Target, the serine/threonine-protein kinase RsbW from Desulfovibrionales: MIEVVRVTVAPRKELVVVVNAGLEGLCRLMDYPDDTSIRLQLATEEVFLYVVNTIRTTKMNADITVRFRHHARSFQIVIEYPGIRGPLDHYLRLGHLHLLQVKTFETLGLCLANHILDSLNAQYWPQEGVNSYILSLNAPNA

Starting nanobody, numbered sequentially rather than by an antibody scheme: QVQLVETGGGLVQPGGSLRLSCTASGFTDNIRYMTWYRQAPGKQRELVAVIRIETGGTNYTDSVRGRFTISRDNTKNMVYLQMNSLKPEDTAVYYCNVFLGESWGQGTQVTVSS

The structures and effects on binding described here are plausible computational predictions, not measurements.

## Design 1: R32D+F99Y

The nanobody's R32, in CDR1, forms a salt bridge with target E46, hydrogen-bonds to the backbone of F105 and lies against F105, L108, G109 and L112. Its F99, in CDR3, contacts target L42 and I116. Mutating both is predicted to impair binding, and no reliable pose emerges. Aspartate would bring a negative charge toward E46, and tyrosine a hydroxyl toward a nonpolar patch; either could be responsible.

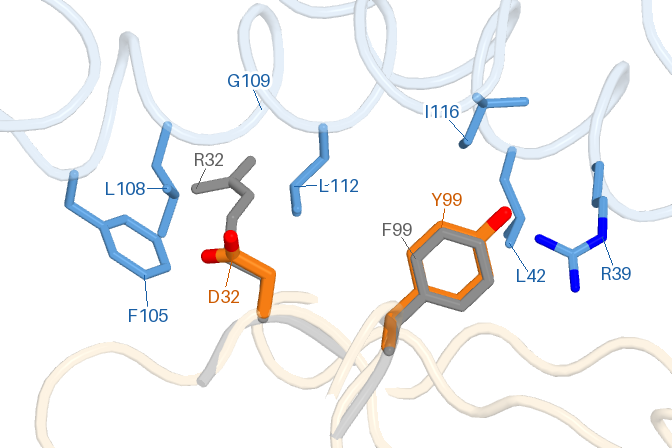
R32D+F99Y laid onto the earlier pose near target L42, F105, L112 and I116, with old side chains gray, new ones orange and target residues blue. These views use one predicted model apiece and draw its polar contacts as dashes; a bond that most other predictions lack is treated as absent in the text.

## Design 2: Y33K

Y33, in CDR1, rests against target L42 and E46 and hydrogen-bonds to E46. Lysine here is predicted to impair binding, leaving the placement uncertain. Although it could pair with the glutamate, it probably cannot replace a ring that covers the leucine while positioning a hydroxyl.

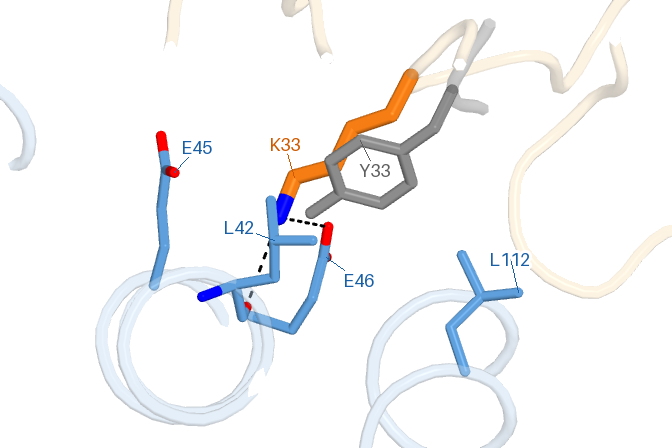
Y33K with target L42, E45, E46 and L112.

## Design 3: R32M+V50A

This design changes R32, the partner of target E46, and V50 in CDR2, which only grazes target I38 and L42. The pair is predicted to impair binding and yields no dependable pose. Methionine keeps a long chain but loses arginine's polar bonds, a likely cost, though the smaller alanine may also contribute.

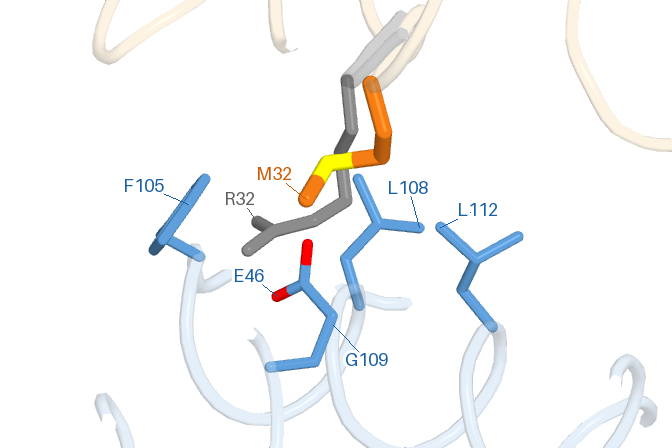
R32M with target E46, F105, L108, G109 and L112.

## Design 4: N30G+R52E

N30, in CDR1, touches target L108, while R52, in CDR2, lies along target E45 and forms a salt bridge with E46. Binding is predicted to be impaired, with no clear docking position. Glutamate would face two acidic residues, and glycine offers L108 no side chain, but the effects cannot be separated.

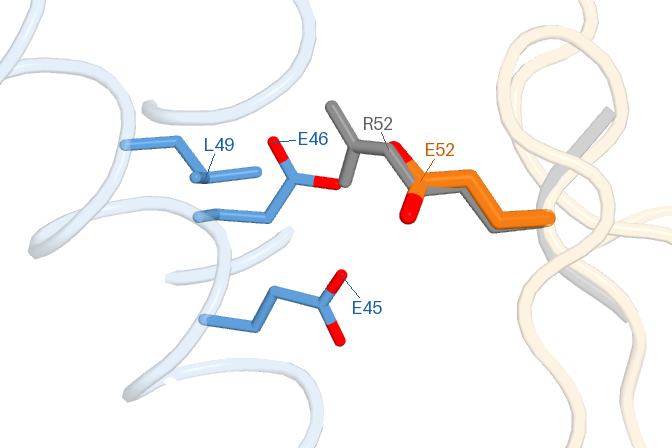
R52E laid onto the earlier pose beside target E45, E46 and L49.

## Design 5: R32W

Tryptophan alone replaces R32, which reaches across the target's F105–L112 stretch and pairs with E46. This is predicted to impair binding, and the complex has no trustworthy arrangement. A broad ring apparently does not substitute for a slender chain with a charged tip.

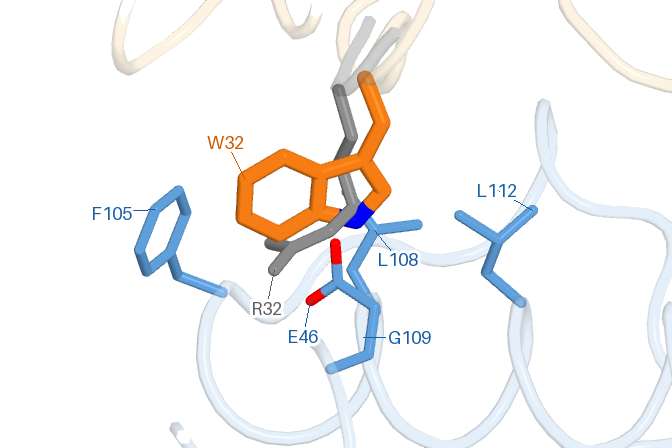
R32W with target E46, F105, L108, G109 and L112.

## Design 6: N30F+I53M

N30 touches target L108, and I53, in CDR2, makes no consistent contact with the target. Together the mutations are predicted to improve binding, so both carry forward in the best design so far. F30 now lies against target K103 and F105, while M53 still has no stable partner. The ring plausibly buries more nonpolar surface than asparagine, though an indirect effect of M53 remains possible.

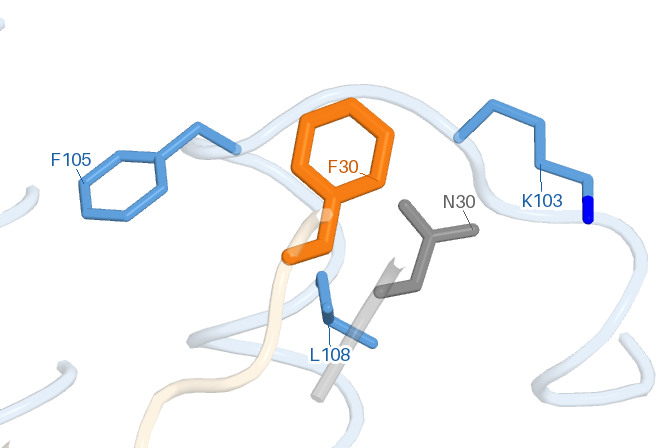
N30F with target K103, F105 and L108.

## Design 7: F30S

Serine replaces the F30 ring that meets target K103 and F105. Compared with the best design so far, this is predicted to impair binding greatly, and the pose becomes unreliable. Since M53 is still present, the result suggests that a substantial nonpolar side chain at position 30 matters in its own right.

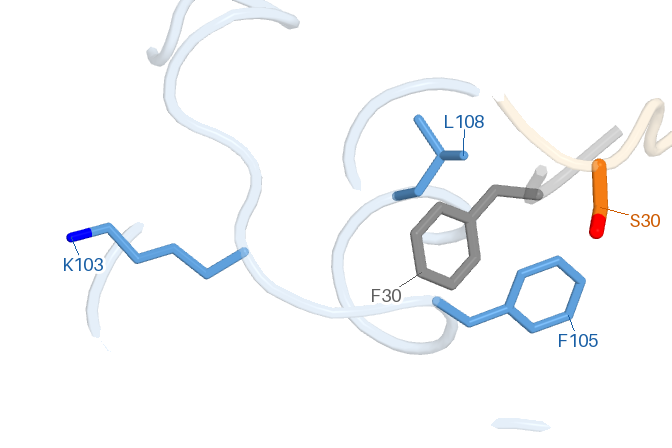
F30S with target K103, F105 and L108.

## Design 8: E54Y

E54, in CDR2, only brushes target F105. Tyrosine is predicted to improve binding greatly and joins F30 and M53 in the best design so far. Y54 sits against F105, probably supplying aromatic contact while removing a negative charge near the target's glutamates.

Other contacts shift as well. The nanobody's R52 settles against target E45 and gives up its salt bridge with E46. Y33 keeps its hydrogen bond to E46 but no longer presses against it, and framework L47 leaves target I38.

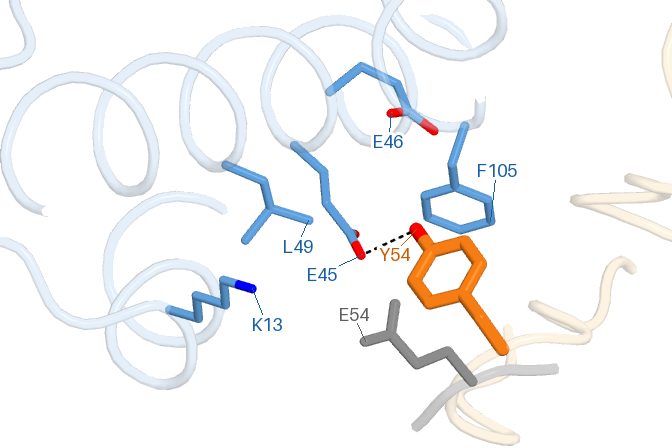
E54Y with target E45, E46, L49 and F105.

## Design 9: R32L

In the best design so far, R32 still bonds to target E46 and the F105 backbone. Leucine is predicted to impair binding severely. L32 only skims target E46, F105, G109 and L112. The nanobody's R52 switches its salt bridge from E45 to E46, and Y33 leans on E46 again, evidently without compensating. Leucine seems to lack both the reach and the polar tip this site favors.

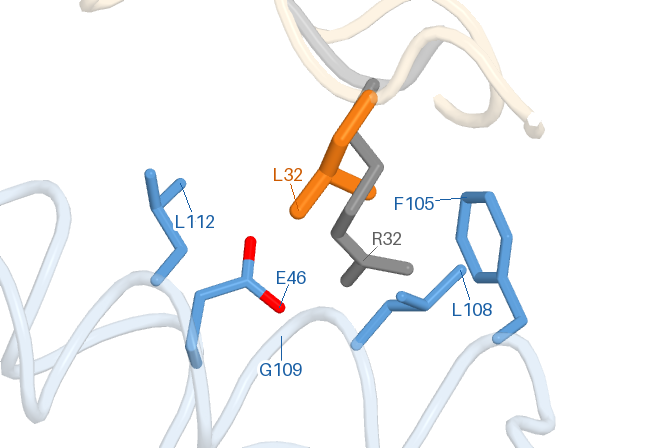
R32L with target E46, F105, L108, G109 and L112.

## Design 10: F30E+F99V

F30 now contacts target K103 and L108, and F99 spans target R39, L42 and I116. Replacing both rings is predicted to impair binding. E30 makes only a glancing contact with F105 and forms no salt bridge with K103, while V99 retains just I116. Lost nonpolar contact at either site could explain the decline.

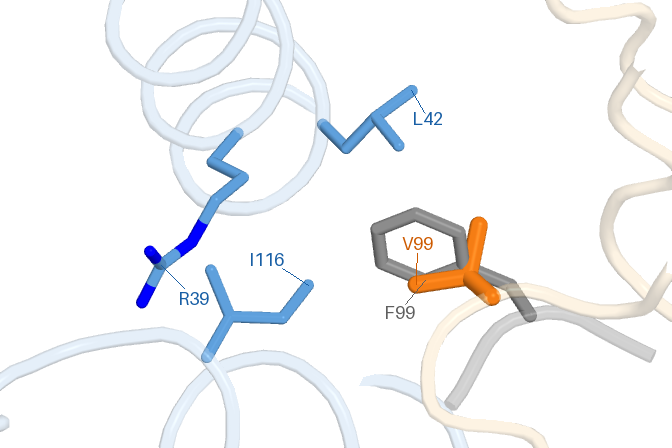
F99V with target R39, L42 and I116.

## Design 11: F30L

Leucine takes the place of F30, which rests on target K103 and L108. Predicted binding is essentially unchanged, and F30 is kept. L30 touches target F105 and L108 only lightly, so the contacts do not explain the tie. Given the serine result, nonpolar bulk may count for more here than aromaticity.

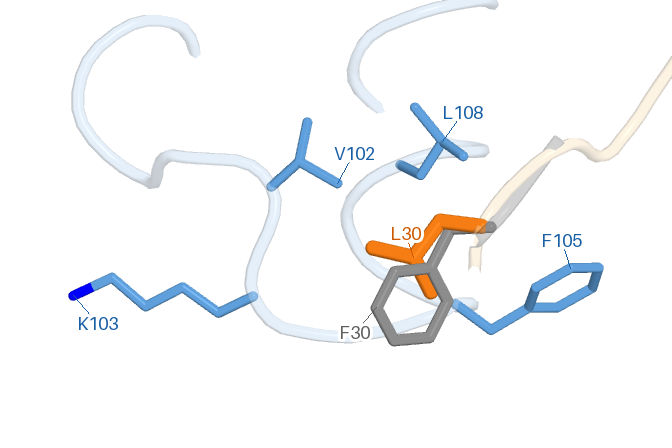
F30L with target V102, K103, F105 and L108.

## Design 12: F30N+R32L

Position 30 returns to asparagine, giving up the ring beside target K103 and L108, and leucine replaces R32, the partner of E46 and F105. A large impairment of binding is predicted, with no credible pose. R32L alone has a similarly large effect, so this says little about F30N.

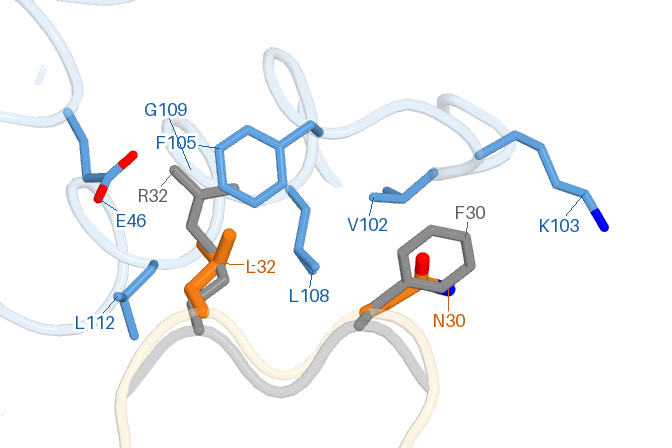
F30N+R32L with target E46, K103, F105, L108 and L112.

## Design 13: Y33E+F99P

Y33 contacts target L42 and L112 and hydrogen-bonds to E46, while F99 covers target R39, L42 and I116. The pair is predicted to impair binding sharply, and the nanobody cannot be placed with confidence. Glutamate may repel E46, proline may distort CDR3, and both remove a ring from L42; their separate contributions are unknown.

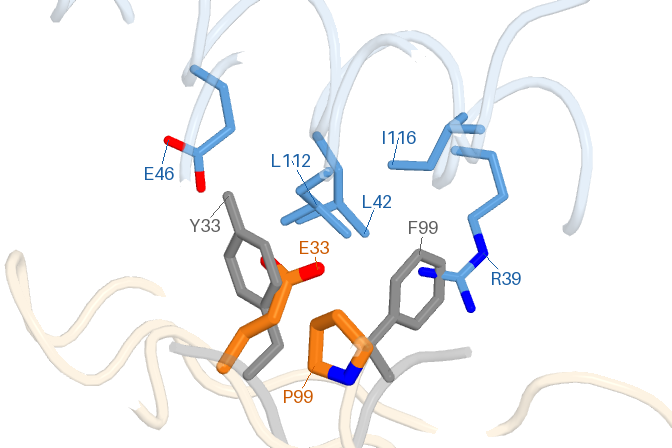
Y33E+F99P with target R39, L42, E46, L112 and I116.

## Design 14: R32I+N59A

R32 links target E46 to the F105–L112 stretch, and N59, in CDR2, touches target I38 and hydrogen-bonds to Q41. These mutations are predicted to impair binding strongly, with no convincing pose. Neither new side chain can make the old polar bonds. Isoleucine may suffer as leucine does, leaving the cost of N59A unresolved.

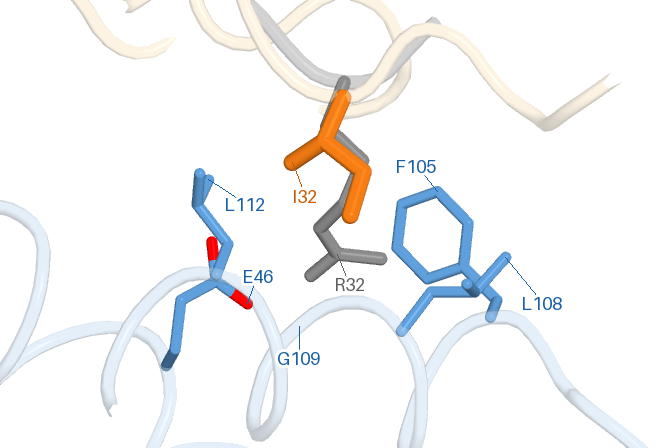
R32I with target E46, F105, L108, G109 and L112.

## Design 15: Y54R

Arginine replaces Y54, whose ring lies against target F105. Binding is predicted to be greatly impaired, and the docking becomes uncertain. With both glutamate and arginine faring worse than tyrosine, this position seems to favor an uncharged ring over either charge, despite the acidic target residues nearby.

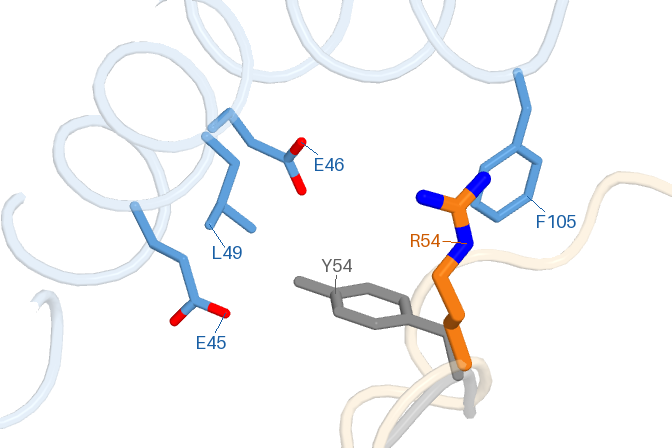
Y54R with target E45, E46, L49 and F105.

## The best design

Design 8, carrying N30F+I53M+E54Y, is the best overall. It is predicted to bind far better than the starting nanobody, with moderate confidence in the modelled interface.

Final sequence: QVQLVETGGGLVQPGGSLRLSCTASGFTDFIRYMTWYRQAPGKQRELVAVIRMYTGGTNYTDSVRGRFTISRDNTKNMVYLQMNSLKPEDTAVYYCNVFLGESWGQGTQVTVSS

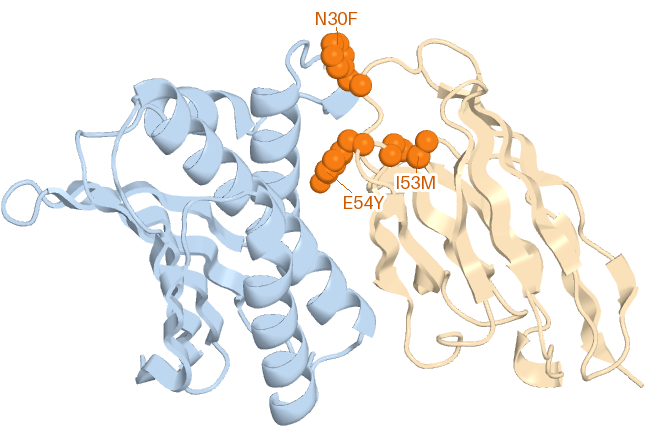
The whole final complex, with the target pale blue, the nanobody pale orange and side chains that differ from the start as orange spheres.

## What the predictions favor

The predictions favor arginine at nanobody position 32, where it combines a salt bridge to target E46, a hydrogen bond to the F105 backbone and contact with the adjoining nonpolar surface. Every design replacing it fares worse. Near that same surface, they favor tyrosine at nanobody position 54 and a bulky nonpolar residue at 30, where phenylalanine and leucine perform alike.

Nanobody Y33 suits target L42 and E46 by offering both a ring and a hydroxyl. The nanobody's F99 against target L42 and I116, R52 opposite E45 and N59 beside Q41 also appear worth keeping, though each is changed only alongside another mutation. Its L100 contact with target H115, and framework contacts from T61, D62 and R65 to target D34, R28 and E24, remain untested.

On the nanobody, the predictions argue against a purely nonpolar residue at 32, a small polar one at 30, and charge in place of the rings at 33 and 54. More tentatively, they discourage acidic side chains facing target E45 and E46.